# Nanobody substitutions against bacterial ribosomal protein uS8

The starting design was a 116-residue nanobody that sat against a largely helical face of bacterial small ribosomal subunit protein uS8, using both its framework and its CDR loops.

Target: MTDPIADMLIRIKNAFQARHKTVVIPASKIKLAIVKILKDEGYIEDFIYHDEKPQGKIEIIFKYDEIKRAFFSRS

Starting design: EVQLVESGGGLVQAGGSLRLFCAASGFSFKDDVLAWLRQAPGKRREWVALIDDDEDTAYADSVKDRFTISRDNAKNTVSLQMNSLKPEDTAIYFCARIHGTSPVLWGQGTQVTVSS

Structure prediction before any mutation:
């Protein structure tokens, strides 16, 4: 199944587990809202919206500390 | 002052149903993304369902096919129909409004308790 939200969450989890500094995903209204919630609830450090053609991108920025964030361990 | 006020929470037996409502005061829903989130005791708050201004929806896997989010812009409300409730759905449920780059607007929450 190609669930865009599940795909986004898996990509974020994989990038965090690989200790990448960022991950870039294709944007949508729902994806941007979820990412904003993830930032506000402390799951990610920040994000940047890139208004590109034909589709915008969301750049998610991680911060690594000694304790993993619960959201990513749970998925 | 702008506010979101949740209602409809309560105690329900496992397998039962409950409908939550969230009303906006001091503003009208337009091109907002509306969301329900929940926080179980000792856990971080997690998103449950979202609906955008085109009525496209997203659901967390744990509630998919059991919960339905809907919005009524004329009544300035968003609702969450919760069916086949399980004890693990026990949480404080929050309504949220996401609009552009503005801070997320949160309600105060409504308690849902599902007993076995």
């Amino acid at each position: 199944m190609t669930d865009p939200i599940a795909d986004m969450l898996i990509r974020i989890k994989n990038a965090f587990q690989a200790r990448h500094k960022t991950v870039v995903i294709p944007a949508s209204k729902i994806k941007l809202a979820i990412v904003k919630i993830l930032k506000d609830e402390g799951y990610i450090e920040d994000f940047i919206y890139h208004d590109e053609k034909p589709q915008g991108k969301i750049e998610i920025i991680f911060k690594y500390d000694e304790i993993k964030r619960a959201f990513f361990s749970r998925s | 002052e702008v506010q979101l006020v949740e209602s409809g929470g309560g105690l329900v037996q496992a397998g039962g149903s409950l409908r939550l409502f969230c009303a906006a005061s001091g503003f009208s829903f337009k091109d907002d993304v509306l969301a329900w989130l929940r926080q179980a005791p000792g856990k971080r708050r997690e998103w449950v369902a979202l609906i955008d201004d085109d009525e496209d929806t997203a659901y967390a896997d744990s509630v998919k096919d059991r919960f339905t989010i809907s919005r009524d812009n004329a009544k300035n409300t968003v609702s969450l129909q919760m069916n086949s409730l399980k004890p693990e759905d026990t949480a404080i449920y929050f309504c949220a409004r996401i609009h552009g780059t503005s801070p997320v607007l949160w309600g105060q929450g409504t308690q849902v308790t599902v007993s076995s």

Numbering is sequential along each chain, not an antibody scheme. Binder V33, L37, W47, L50 and I98 covered a hydrophobic patch that included target A33, I34 and I37. Around it, binder R45, D53 and K64 formed salt bridges with target E41, K29 and D3, respectively, while the CDR3 backbone hydrogen-bonded to target K36. All structures were computed, and every binding outcome is a prediction from them, not a measurement.

1. V33T, A58L and G100E were predicted to weaken binding relative to the starting design. In CDR2, L58 gained packing against target P4, I5 and I30, while T33 in CDR1 and E100 in CDR3 kept their predecessors' contacts. Framework R44 lost its packing on target Y43, and a polar threonine may have suited target A33 less well than valine.

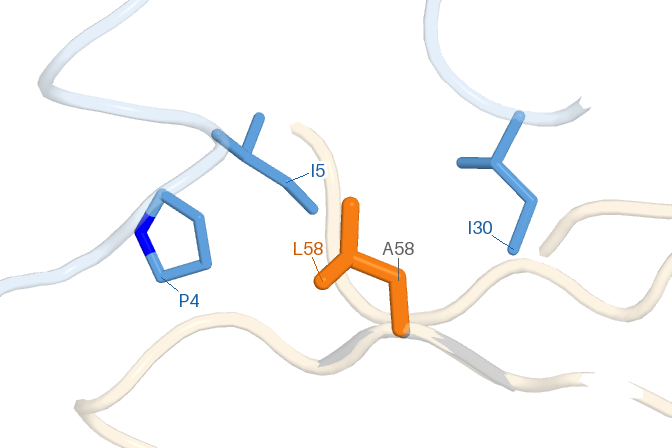
A58L near target P4, I5 and I30, with the old side chain gray, the new one orange and target residues blue. Throughout, dashed lines are the polar contacts of just the one model drawn; the discussion ignores those that don't recur across predictions.

2. With T101N, S102D and V104I in CDR3, the modelled interface improved. Where V104 had touched only target K36, the larger isoleucine also reached I37 and D40. Binder D102 kept the backbone hydrogen bond to target K36, whose charge it may have complemented, and N101 stayed peripheral. All three substitutions were carried forward.

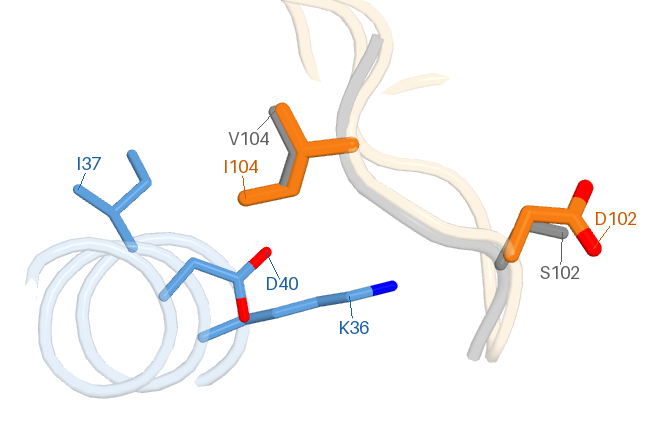
V104I and S102D beside target K36, I37 and D40.

3. The variant carrying D52S, D53M, D56S and D102S was predicted to bind far worse than the best design so far. Uncharged M53 in CDR2 gave up the salt bridge to target K29, and framework W47 traded target I5 and I34 for L9. Removing so many acids probably made a poorer match for the target's lysines.

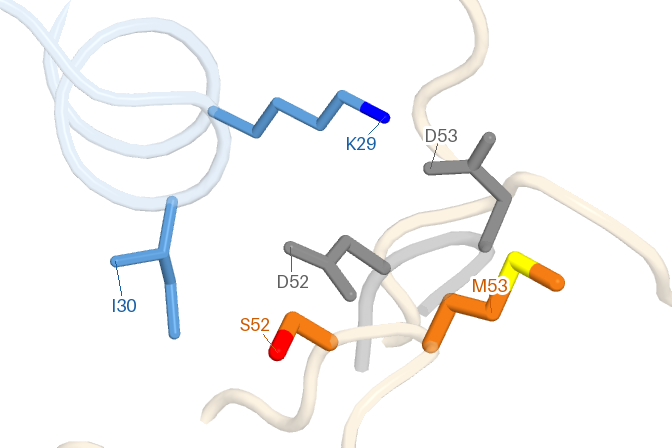
D52S and D53M beside target K29 and I30.

4. N101T, D102S and I104L were expected to hurt binding. Leucine, which branches further from the backbone than isoleucine, retained target K36 but lost I37 and D40, a plausible cost. Binder T101 gained a backbone hydrogen bond to target K36 as G100 lost its own.

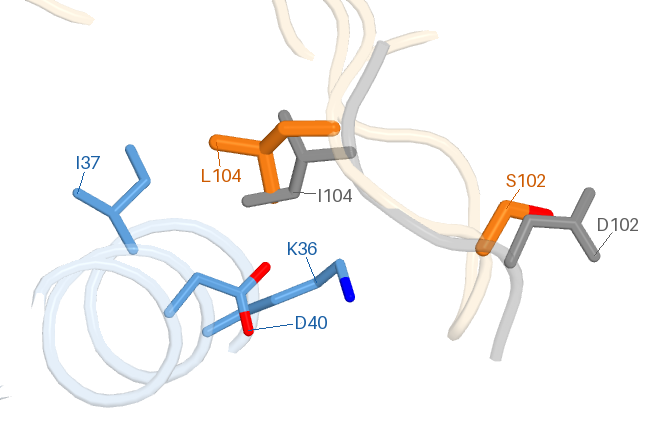
I104L and D102S with target K36, I37 and D40.

5. After A58V, G100D and D102F, the modelled interface deteriorated sharply. The nanobody adopted a different pose, in which positions 100 and 102 no longer hydrogen-bonded to target K36. Instead, D100 lay against target L9 and I10, and F102 against a patch including target L38, Y43 and F72. These contacts apparently could not replace the earlier arrangement.

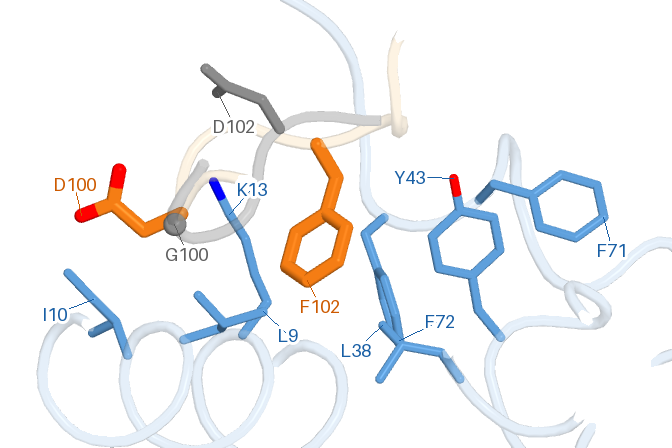
G100D and D102F with target L9, I10, K13, L38, Y43 and F72.

6. Together, D56L, H99W, G100W and I104Q were predicted to weaken binding. Binder W100 reached target L32 and Y49 but lost the backbone bond to K36. Polar Q104 hydrogen-bonded to target D40 in place of isoleucine's broader packing. Either exchange could have loosened CDR3, while L56 and W99 made little contact.

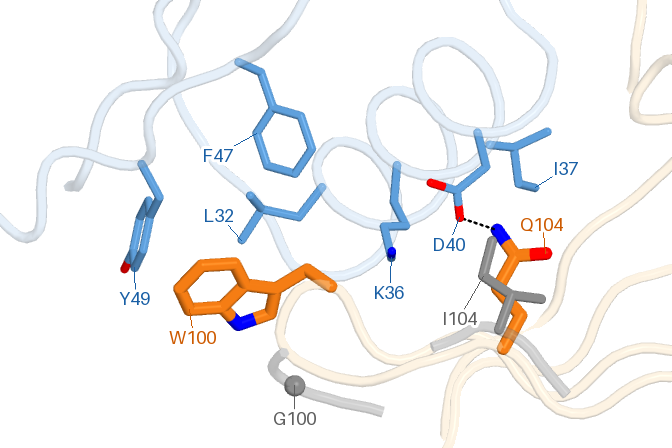
I104Q and G100W with target L32, K36, I37, D40 and Y49.

7. The D52Y, T57N and N101F variant was predicted to bind much worse. Binder D52 had rested on target I30, whereas the other two positions had only grazed the target. The variant could not be placed reliably, so no new contacts explain the result.

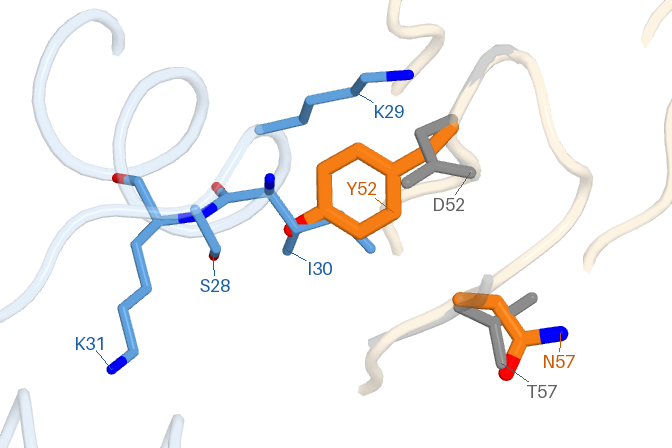
D52Y and T57N overlaid on the earlier pose, near target S28, K29, I30 and K31.

8. F29I, L50V, E55L and H99R were predicted to strengthen binding. In CDR2, L50 had pressed against target A33 and I34, but the smaller valine only brushed I30 and I34. The other substituted residues made little or no contact. Elsewhere, binder A58 and I98 gained packing on target I5 and I37, respectively, and R44 hydrogen-bonded to the target G42 backbone. Less bulk at position 50 may have let its neighbours settle closer. All four substitutions were kept.

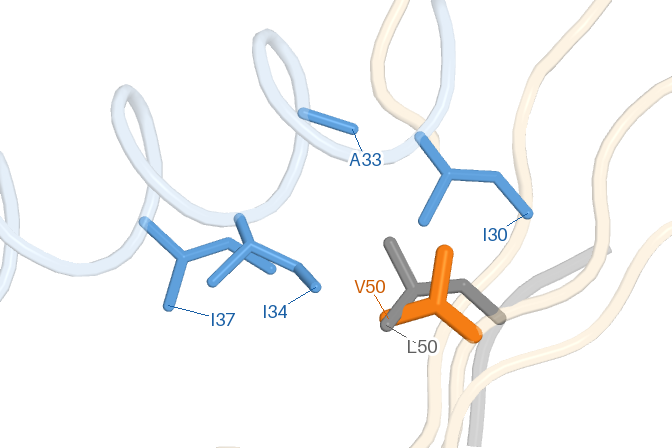
L50V beside target I30, A33, I34 and I37.

9. With S28N, V33T, V50L and I104V, the modelled interface deteriorated. Binder L50 regained target A33 and I34, but V104 lost target I37 and D40. T33 only skimmed target A33, where valine had packed against both K29 and A33, and binder N28 stayed off the interface. Thinner packing at positions 33 and 104 probably contributed.

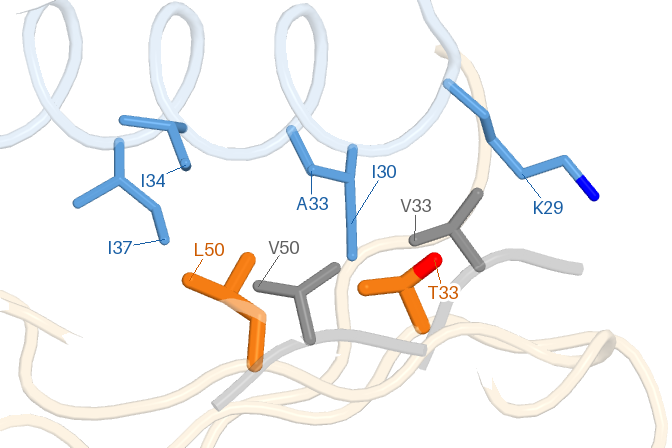
V50L and V33T with target K29, I30, A33, I34 and I37.

10. V33T, A35P and I98R were expected to hurt binding badly. Binder R98 left isoleucine's site on target A33 and I37 to lie along K36 and form a salt bridge with D40. Binder P35 gained packing on target I37 while L37 lost it, and D102 lost its backbone bond. The new charge pair apparently did not offset these losses, and proline may also have strained its strand.

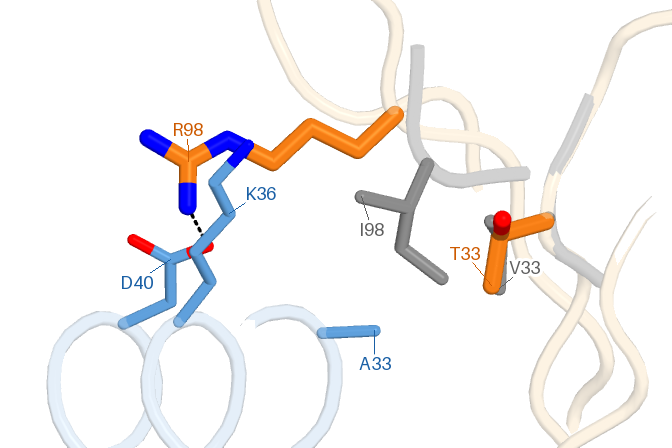
I98R and V33T near target A33, K36 and D40.

11. The variant with D52Q, D53E and I104L was predicted to bind worse. All three positions kept their contacts, and Q52 added a hydrogen bond to the target I30 backbone. The cost may have been indirect: binder V33 and D54 lost their packing and salt bridge, respectively, with target K29, and G100 lost its bond to target K36.

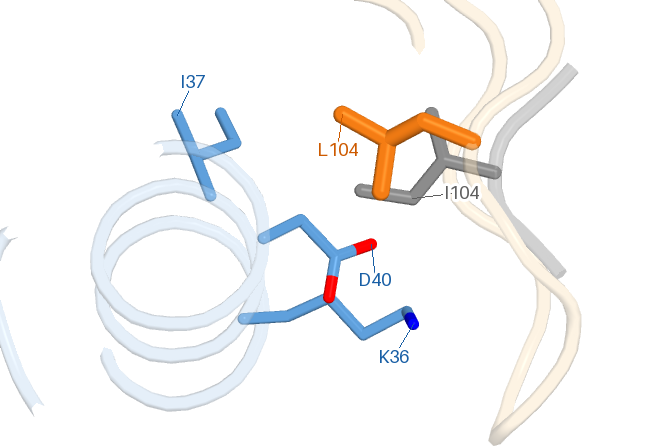
I104L beside target K36, I37 and D40.

12. V50R, D53S and D54R were predicted to weaken binding greatly, and no dependable pose emerged. Binder D53 and D54 had both paired with target K29. Removing them while adding positive charge near that lysine and the hydrophobic patch was a likely cause.

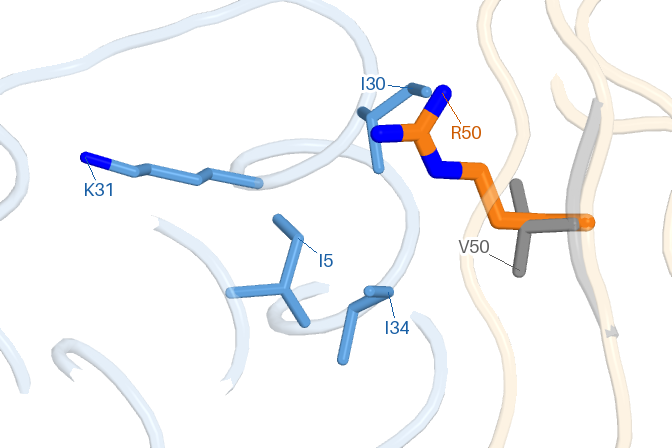
V50R overlaid on the earlier pose, near target I5, I30, K31 and I34.

13. With D52Y, D53W, D54Y and D56F, the nanobody was predicted to bind far worse. Its placement was too uncertain to assign contacts. Aromatic rings could not reproduce the aspartates' salt bridges to target K29, and their bulk may have crowded CDR2.

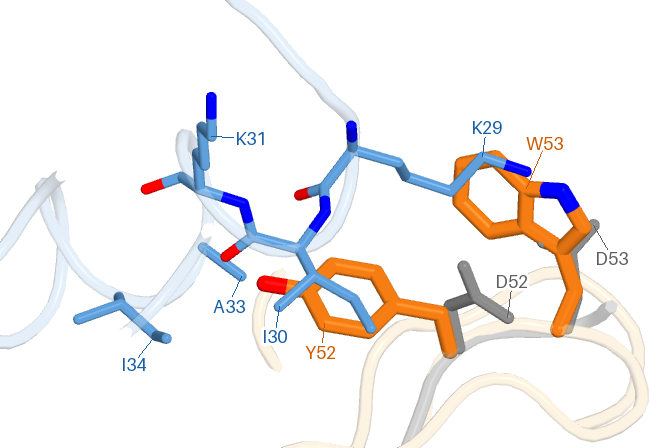
D52Y and D53W overlaid on the earlier pose, near target K29, I30, K31, A33 and I34.

14. D52L, R99K and N101R left the modelled interface about as good as before. L52 packed on target K29 and I30 as aspartate had, and K99 made no lasting contact. R101 gained a salt bridge to target D46 and hydrogen bonds to K36 and F47, but approached the like-charged K39. Meanwhile, binder D53 lost its salt bridge and V33 its packing, so gains and losses may have cancelled. The substitutions were not kept.

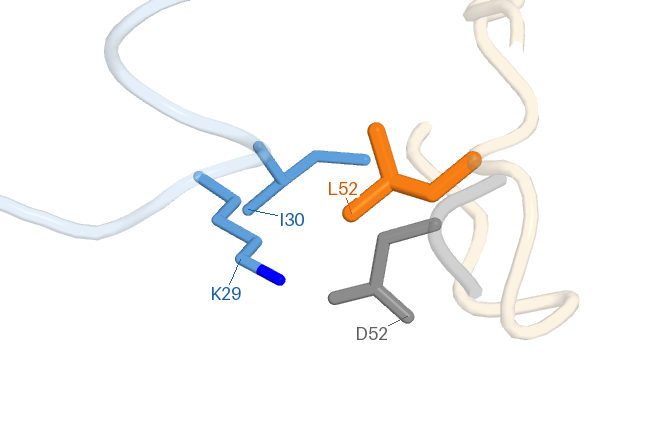
D52L beside target K29 and I30.

15. A35I, D52E and D56S made the modelled interface deteriorate markedly. The larger I35 gained packing on target A33 and I37, E52 kept aspartate's contacts, and S56 stayed marginal. However, binder W47 lost target I37, W106 shifted from target E41 to I37, and D54 lost its salt bridge. Extra bulk at position 35 may have displaced the framework tryptophans.

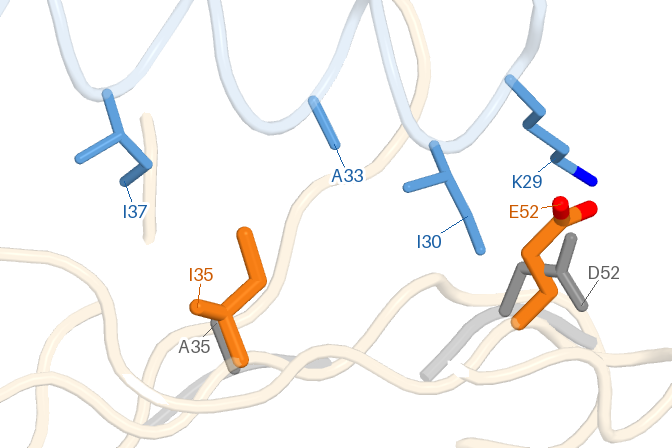
D52E and A35I with target K29, I30, A33 and I37.

16. V50L, I98L and D102S were expected to hurt binding. L50 packed against target A33 and I34, L98 added target K36 to isoleucine's contacts, and S102 kept the backbone bond. These contacts do not explain the decline, though losing a negative charge near target K36 may have mattered.

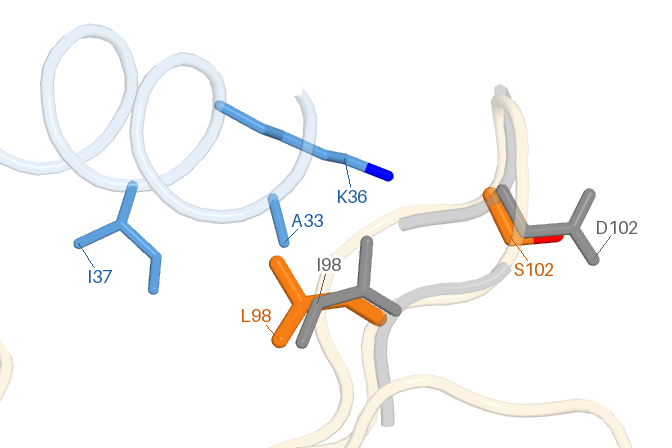
I98L and D102S with target A33, K36 and I37.

The best design overall was variant 8, carrying F29I, L50V, E55L, H99R, T101N, S102D and V104I. It was predicted to bind far better than the starting design, with moderate confidence in its modelled interface.

Final design: EVQLVESGGGLVQAGGSLRLFCAASGFSIKDDVLAWLRQAPGKRREWVAVIDDDLDTAYADSVKDRFTISRDNAKNTVSLQMNSLKPEDTAIYFCARIRGNDPILWGQGTQVTVSS

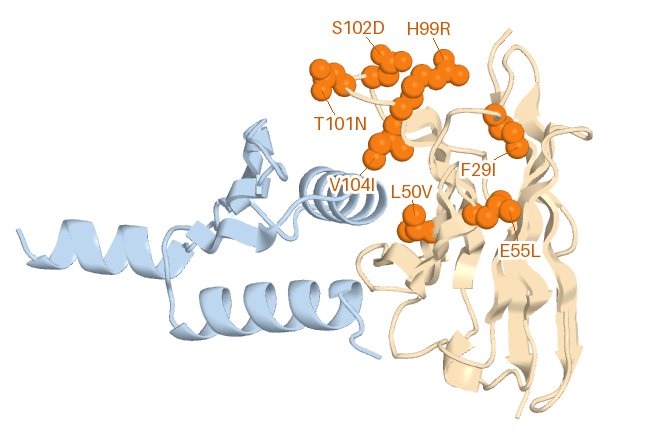
The final complex, with the target pale blue, the binder pale orange and side chains that differ from the start as orange spheres.

Because substitutions always came in groups, preferences at single positions are inferences. The predictions favored hydrophobic cover over target A33, I34 and I37 from binder V33, L37, W47, I98 and I104, with the compact A35 and V50 alongside. At the edges, they favored acidic D53 and D54 facing target K29, and G100 and D102 offering their backbones to target K36. Framework R44, R45 and W106 held the target stretch from E41 to Y43, and K64 paired with target D3, though none of these was varied. The predictions disfavored combinations that stripped the acids from CDR2 or put aromatics there, placed polar or charged side chains at 33, 98 or 104, enlarged 35, 50 or 100, or replaced D102 or I104.